# Shaping an antibody against a bacterial group-specific protein

The target, a bacterial group-specific protein: MKTLLKEHREWLNERKALLKSMEVNKNIYSVEDILISFMEFYHNVCNWYNTYQLPIIEIFQIEGSFYQSLRHDSSALLELYRRLLDFISEYNFNEPIEYVAVIDKRRVLVEEFANGEIKILKEIS

The starting antibody Fv: VH: QVQLVQSGAEVKKPGASVKVSCKAFGYTFTNYGIHWVRQAPGQGLEWVGWIIPKRGYTRYAQKFQGRVTMTRDTSISTAYMELSRLRSDDTAVYYCARLLLPSVYAFKSWGQGTMVTVSS VL: DIQMTQSPSSVSASVGDRVTIACQASQYIDIYLNWYQQRPGKAPQLLIYKADLLISGVPSRFSGSGSGTDFTLTINSLQPEDFATYYCQQSQGKPFTFGGGTKLEIK

Modelled complex:
């Protein structure tokens, strides 16, 4: 079963590879291409963290909003993208997280530990 | 053992400012936000705002925007709340509090409270 | 802002009684409702989080229920140490808001 933290880490690894490609191949990516990729990254992380009330969302939202002033600067956008991606990737989930999941069409409150173990705390009616 | 220890009671005149401290013990200070909650005498509880010690980012209830400033010193695991342009209805006990877990927004650990009295 | 309405504002009961305190949110908050006990002159103490999850060390006579907008705290077999004020608090959104409190007085 894919846990929330495992899914998050896998998606971030895919984003790291995409960002590295844009950093290495700057000449083939327009500022618009970079902006679209950043906005997709930013929107998905914000939505994911808000949906599950994950920690650090307030920091990520504030720092990411600076993209609005950088929308015409490829180098600055890539720097912001790298900084935020590294920040969220290095966030320490050593404490358990609690979130609502759907398992077998039932809403359950889950506690997920850093080692990937999960505990169902209760079923939500 | 998580413990939050606050500075002592303050008596202020209207128009003055007050700065309350909250020193944290027993956990990694930068892993948890510090929230501030106040309680006027004989009244209920009111969330003032919070600070994220890792980056120093803050969010305040709209009622306090422009009058409150929250800061921290990570080297001594201490958070601060400063409230300016005090008026008599700011008289309250001010608590700092920490969450049960970083992703669980329930206030498990509380400071002992700091009474701030504003009187003319 | 999400308004929290608590009832009753006070209640008198005898040791051994069952007491129920209600809390209503002005909009949907799912399970994100916490309960606190506050003794005079003391900081609040968390009893229950996410509607019905009991904090370690809290006596089993305390229970919570509800989801959506309507929640209850129940104290079964009231004890003398339960004389206090009780607050609900929503954690669905900032600013976090509290109910007005219920003062429990022992007859």
């Amino acid at each position: 079963m894919k846990t929330l933290l495992k899914e998050h880490r896998e998606w971030l690894n895919e984003r790291k590879a995409l960002l590295k490609s844009m950093e290495v191949n700057k000449n083939i990516y327009s500022v618009e291409d970079i902006l679209i990729s950043f906005m997709e990254f930013y929107h998905n992380v914000c939505n994911w963290y808000n949906t599950y009330q994950l920690p650090i969302i307030e920091i990520f939202q504030i720092e990411g909003s600076f993209y609005q002033s950088l929308r015409h600067d490829s180098s600055a956008l890539l720097e912001l993208y790298r900084r935020l991606l590294d920040f969220i990737s290095e966030y320490n989930f050593n404490e358990p997280i609690e979130y609502v999941a759907v398992i077998d069409k039932r809403r359950v409150l889950v506690e997920e530990f850093a080692n990937g173990e999960i505990k169902i705390l209760k079923e939500i009616s | 053992q998580v413990q939050l220890v606050q500075s002592g009671a303050e008596v202020k005149k209207p128009g003055a400012s007050v700065k309350v401290s909250c020193k944290a013990f027993g956990y990694t200070f930068t892993n948890y936000g510090i929230h501030w909650v106040r309680q006027a005498p004989g009244q209920g509880l009111e969330w003032v705002g919070w600070i994220i010690p890792k980056r120093g980012y803050t969010r305040y209830a709209q009622k306090f925007q422009g009058r409150v400033t929250m800061t921290r010193d990570t080297s001594i695991s201490t958070a601060y709340m400063e409230l300016s342009r005090l008026r008599s209805d700011d008289t309250a006990v001010y608590y700092c509090a920490r969450l049960l877990l970083p992703s669980v927004y329930a206030f498990k650990s509380w400071g002992q409270g700091t009474m701030v009295t504003v009187s003319s | 802002d999400i308004q929290m309405t608590q009832s009753p504002s006070s209640v008198s009961a005898s040791v051994g009684d069952r007491v129920t305190i209600a809390c209503q949110a002005s909009q949907y908050i799912d399970i994100y409702l916490n309960w606190y006990q506050q003794r005079p002159g003391k900081a609040p103490q968390l009893l229950i989080y996410k509607a019905d999850l009991l904090i370690s060390g809290v006596p089993s006579r305390f229970s919570g229920s509800g989801s959506g907008t309507d929640f209850t705290l129940t104290i079964n077999s009231l004890q003398p140490e339960d004389f206090a004020t009780y607050y609900c608090q929503q954690s669905q959104g900032k600013p976090f808001t509290f109910g007005g409190g219920t003062k429990l007085e022992i007859k």

The site spans a helical face bearing target E58, I59 and E63, loops carrying Q53 and E95, and strands presenting E98, R107 and K122. Antibody residues are labelled heavy-chain or light-chain and numbered sequentially along each chain. All structures and binding effects here come from computation, not measurement. Each mutant is built on and compared with the working design, the best so far.

## The strands and the helical face

What does the framework mutation light-chain Y49K do?

Prediction: Its rank is about unchanged, and it is not kept. Tyrosine lies against target E98 and hydrogen-bonds to it. Lysine offers a salt bridge instead, apparently a fair exchange.

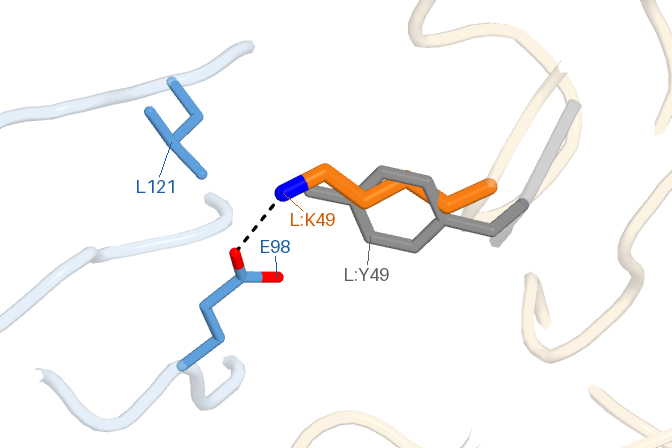
Light-chain Y49K, with the old side chain gray, the new one orange, and target E98 and L121 blue. Dashes in these pictures mark polar contacts in a single prediction; only those that persist from model to model count as bonds in the text.

How does heavy-chain I52L + light-chain Q92K, in CDR-H2 and CDR-L3, compare?

Prediction: Predicted binding is much the same, so the working design stays. Leucine touches target I56 in place of I59, and the lysine gains a backbone hydrogen bond with target Q53. Neighbouring helix contacts come and go, perhaps cancelling out.

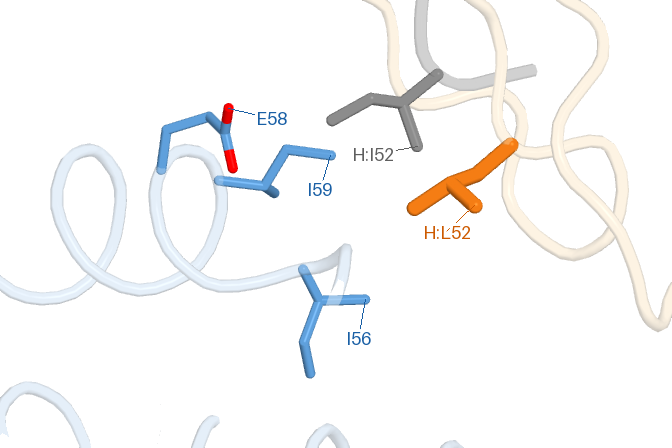
Heavy-chain I52L with target I56, E58 and I59.

What about heavy-chain P102R + light-chain K94F, in CDR-H3 and CDR-L3?

Prediction: The mutant ranks far lower. Arginine adds a salt bridge and backbone hydrogen bond to target E95, where proline simply rests, but phenylalanine gives up lysine's salt bridge to target E58. Losing that charge pair, or proline's rigidity, may outweigh the gains.

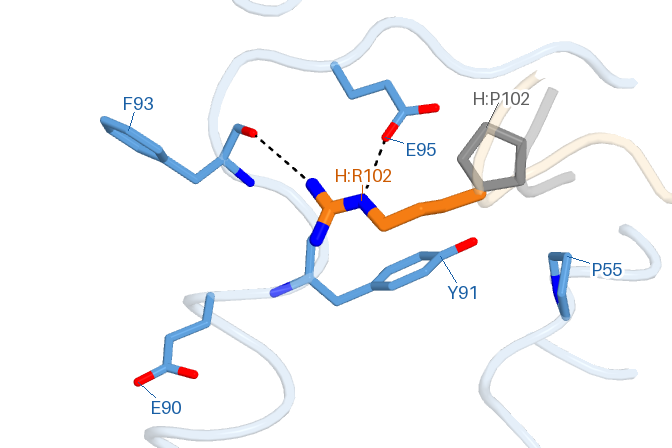
Heavy-chain P102R with target Y91, F93 and E95.

What follows from heavy-chain Y57V + light-chain A51V, in CDR-H2 and CDR-L2?

Prediction: The pair is predicted to boost binding and enters the working design. Tyrosine spans target I59, I62 and E63, hydrogen-bonding to the last. The smaller valine settles against target E58 and I59, while heavy-chain Y32 gains a hydrogen bond to target E95. Light-chain residue 51 only grazes target K122 either way. A compact nonpolar group may suit the helix, but neither mutation is tested alone.

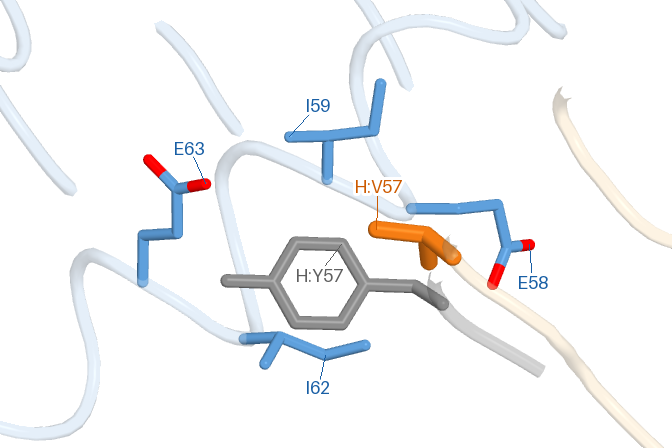
Heavy-chain Y57V with target E58, I59, I62 and E63.

## Around target E95 and E98

How does light-chain Y49M fare?

Prediction: It is far less likely to bind, by the model, which finds no reliable placement for the antibody. Methionine cannot donate tyrosine's hydrogen bond to target E98, a plausible cause.

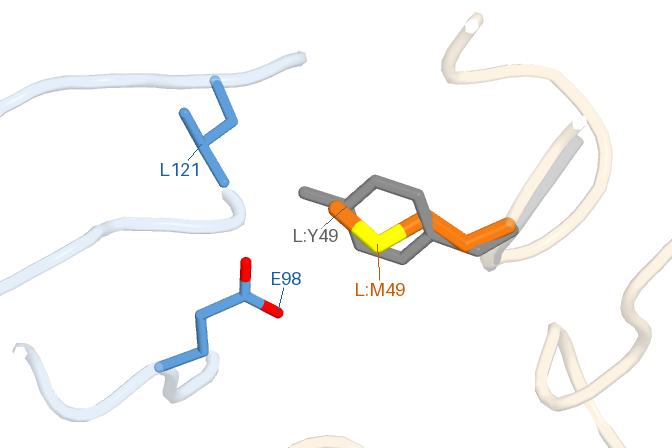
Light-chain Y49M with target E98 and L121.

What happens with heavy-chain L101Y + light-chain D52F, in CDR-H3 and CDR-L2?

Prediction: Predicted binding is weaker, and the antibody shifts. Tyrosine meets target E95 instead of leucine's partners, P96 and E98. Phenylalanine lies against target K122 and I124 but loses aspartate's salt bridge to K122. Added bulk or lost charge could be responsible.

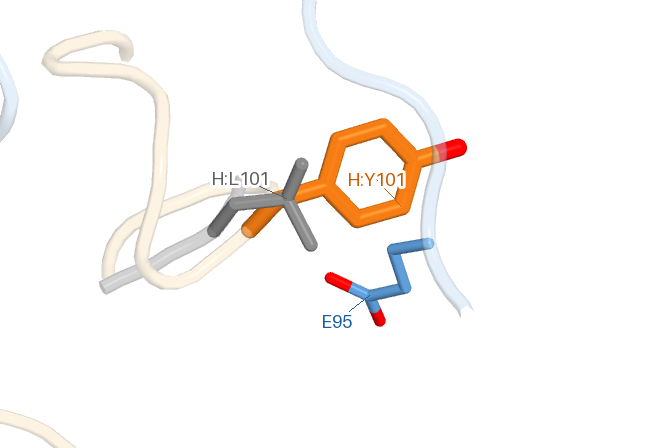
Heavy-chain L101Y near target E95, with the old binder laid onto the new pose.

Where does light-chain Y49P rank?

Prediction: Far lower. Proline makes no lasting target contact, and heavy-chain Y105 loses its hydrogen bond to the target Q53 backbone. Taken together, tyrosine, lysine, methionine and proline suggest that this position needs a polar partner for target E98.

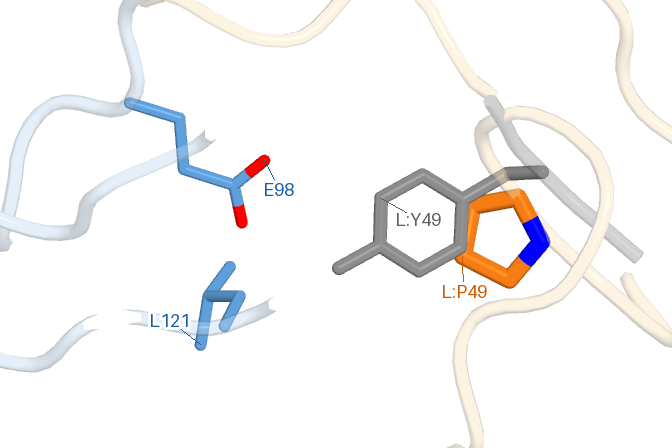
Light-chain Y49P with target E98 and L121.

## The light-chain loops

What is the effect of light-chain D30S + S91L, in CDR-L1 and CDR-L3?

Prediction: The calculation strongly disfavors it. Neutral serine drops aspartate's salt bridge to target R107, and leucine loses the backbone hydrogen bond with target Q53. Neither newcomer holds a contact, so either loss may matter.

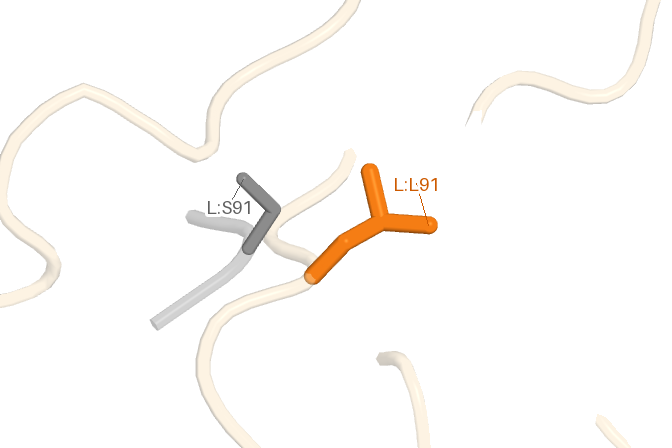
Light-chain S91L, with no target residue near enough to draw.

And light-chain K50M + D52A, both in CDR-L2?

Prediction: Predicted binding is far weaker, with no dependable bound arrangement. The original lysine pairs with target E98 and the aspartate with target K122. Removing both charges probably spoils the loop's match to these strands.

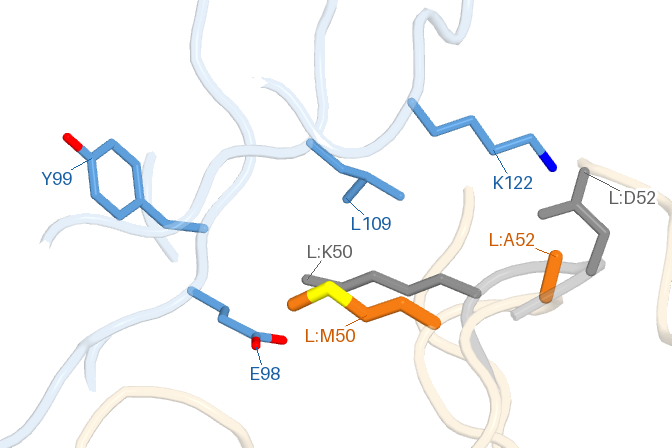
Light-chain K50M + D52A with target E98, L109 and K122.

## CDR-H3 and the light chain

How does heavy-chain P102S + S103R, within CDR-H3, turn out?

Prediction: It ranks far lower. The new serine hydrogen-bonds to target E95, and arginine trades a contact with target L54 for P55, Y91, F93 and I97, adding hydrogen bonds too. These gains do not explain the result, though heavy-chain L101 leaves target P96 and E98, hinting at a distorted loop.

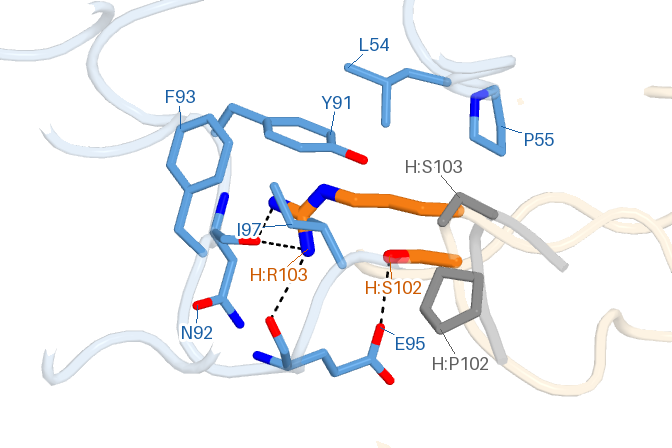
Heavy-chain P102S + S103R with target L54, Y91, E95 and I97.

What comes of light-chain I31F + K50Q, in CDR-L1 and CDR-L2?

Prediction: The mutant is much less likely to bind, by the model, and its placement is uncertain. Phenylalanine may crowd isoleucine's spot against target L109 and I124, while glutamine lacks the charge to pair with target E98.

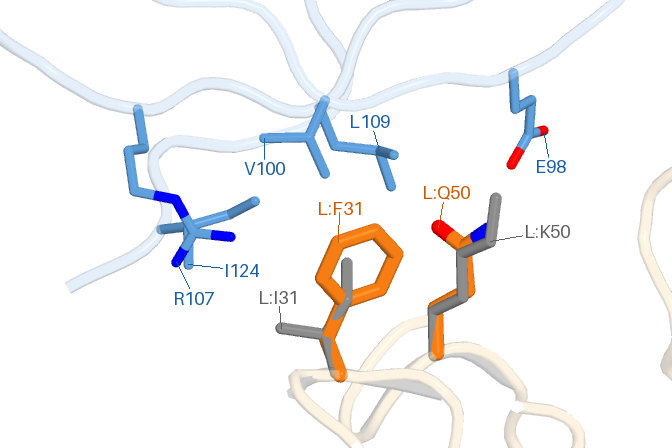
Light-chain I31F + K50Q laid onto the earlier design's pose, with target E98, L109 and I124.

What does heavy-chain S103N, in CDR-H3, do?

Prediction: Predicted binding is stronger, and the mutation joins the working design. Asparagine keeps serine's contact with target L54, adds I97, and hydrogen-bonds to the backbone of target Y52 and E98. Its short amide can both donate and accept hydrogen bonds, which probably lets it link these stretches without the bulk of arginine.

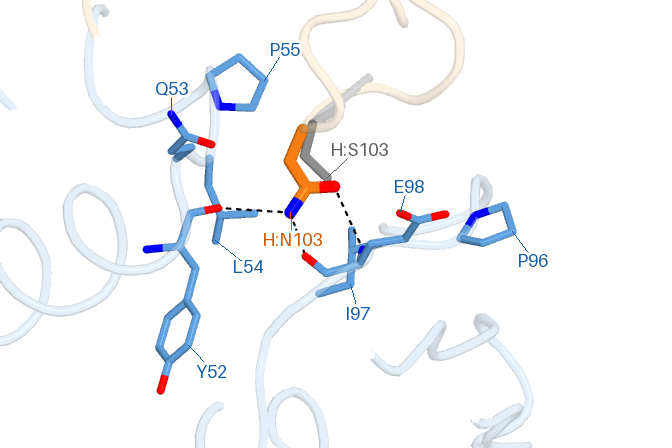
Heavy-chain S103N with target Y52, L54, I97 and E98.

How about heavy-chain V104L + light-chain D30Y?

Prediction: The pair is predicted to diminish binding sharply, and no trustworthy complex emerges. Leucine may be too large for valine's place against target E98, and tyrosine cannot reproduce the salt bridge to target R107.

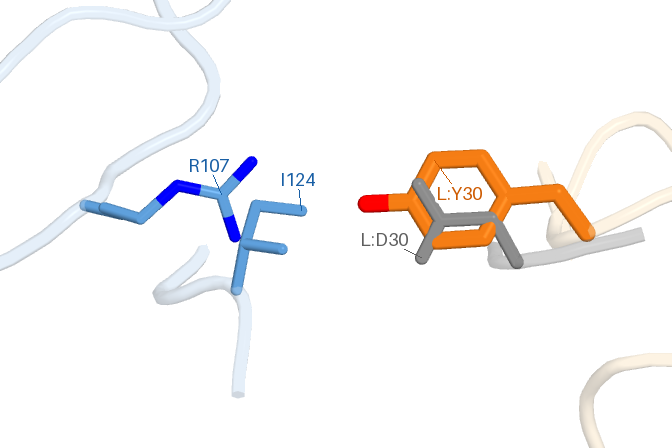
Light-chain D30Y with target R107 and I124.

Where does heavy-chain N103S + V104T land?

Prediction: It ranks far lower. Reverting to serine removes asparagine's bonds to the target backbone, leaving only target L54. Threonine hydrogen-bonds to target E98, which valine merely touches, but this evidently does not compensate and may carry its own cost.

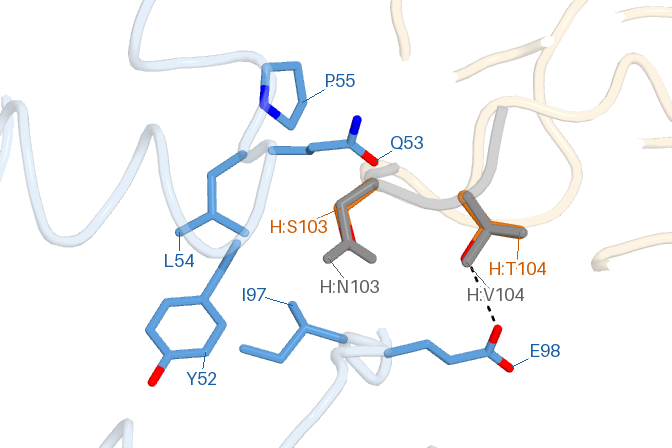
Heavy-chain N103S + V104T with target Y52, L54, I97 and E98.

## Around target E58 and Q53

What results from heavy-chain R59F + light-chain D30S, in CDR-H2 and CDR-L1?

Prediction: The calculation disfavors it. Phenylalanine only brushes target E58, arginine's salt-bridge partner, and serine again lets go of target R107. Both sites seem to prefer an opposite charge, though their shares cannot be separated.

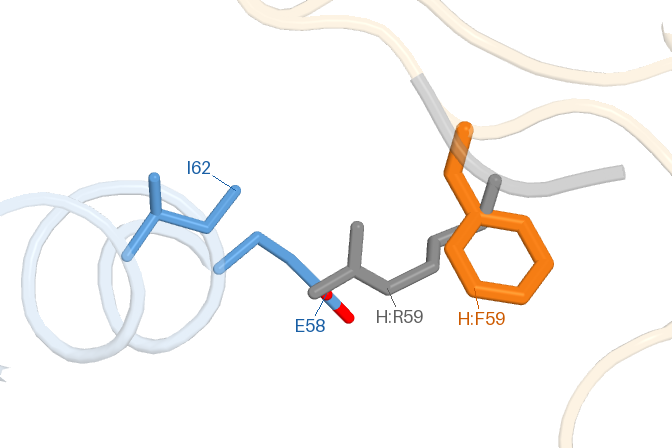
Heavy-chain R59F with target E58 and I62.

How does light-chain V51A + S91I compare?

Prediction: Predicted binding is weaker. Alanine, like valine, hardly reaches target K122. Light-chain residues 91 and 92 both lose their backbone hydrogen bonds with target Q53, suggesting that branched isoleucine displaces the loop, although the reversion may contribute.

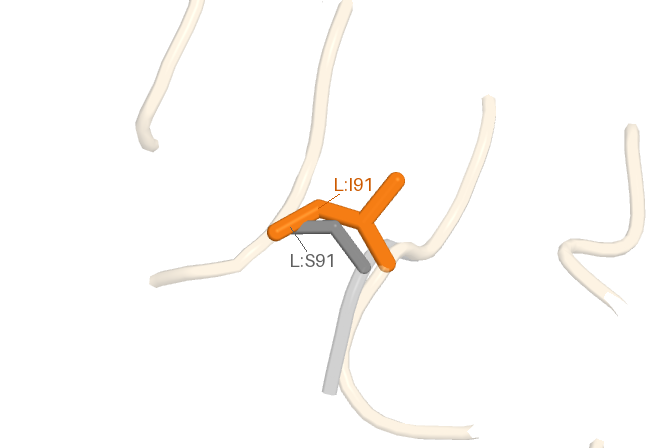
Light-chain S91I, with no target residue within drawing range.

What does heavy-chain L101R + Y105T, in CDR-H3, bring?

Prediction: It ranks lower. Arginine retains leucine's contacts and adds a salt bridge to target E111. Threonine, however, loses tyrosine's packing and hydrogen bond at target Q53, and light-chain Q92 loses its bond there too. That grip may be worth more than the new charge pair.

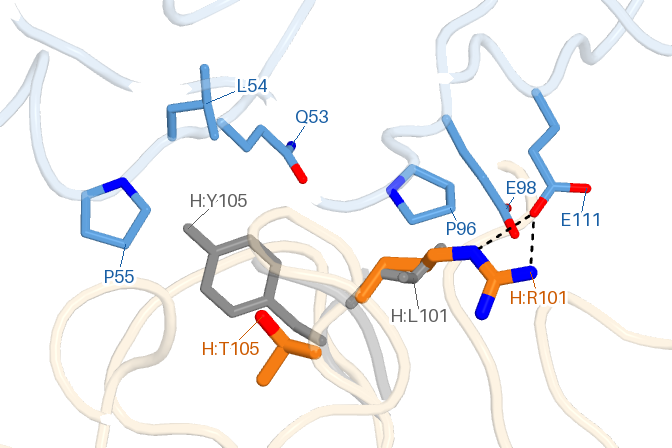
Heavy-chain L101R + Y105T with target Q53, P96, E98 and E111.

## The whole interface

The best design carries heavy-chain Y57V + S103N and light-chain A51V. It ranks far higher than the start, with moderate confidence in its predicted interface.

Its sequence: VH: QVQLVQSGAEVKKPGASVKVSCKAFGYTFTNYGIHWVRQAPGQGLEWVGWIIPKRGVTRYAQKFQGRVTMTRDTSISTAYMELSRLRSDDTAVYYCARLLLPNVYAFKSWGQGTMVTVSS VL: DIQMTQSPSSVSASVGDRVTIACQASQYIDIYLNWYQQRPGKAPQLLIYKVDLLISGVPSRFSGSGSGTDFTLTINSLQPEDFATYYCQQSQGKPFTFGGGTKLEIK

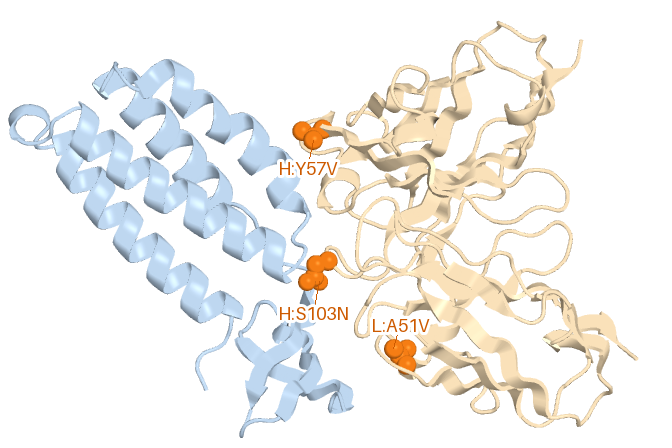
The final complex, with the target pale blue, the binder pale orange and mutated side chains as orange spheres.

The predictions favor a short amide at heavy-chain 103 to reach the target backbone, the only gain traced to a single mutation. On the helix they favor compact, nonpolar heavy-chain V57, at least alongside light-chain V51. Target E98 appears to want a hydrogen-bond donor or positive charge at light-chain 49.

Paired mutations more tentatively support matching charges: heavy-chain R59 and light-chain K94 for target E58, and light-chain D30, K50 and D52 for target R107, E98 and K122, respectively. They also favor small light-chain S91 and aromatic heavy-chain Y105 beside target Q53, with nonpolar heavy-chain L101, P102 and V104 along target E95 to E98. By the model, the things to avoid are neutralizing those charges, enlarging light-chain 91, and trading established CDR-H3 packing for new contacts.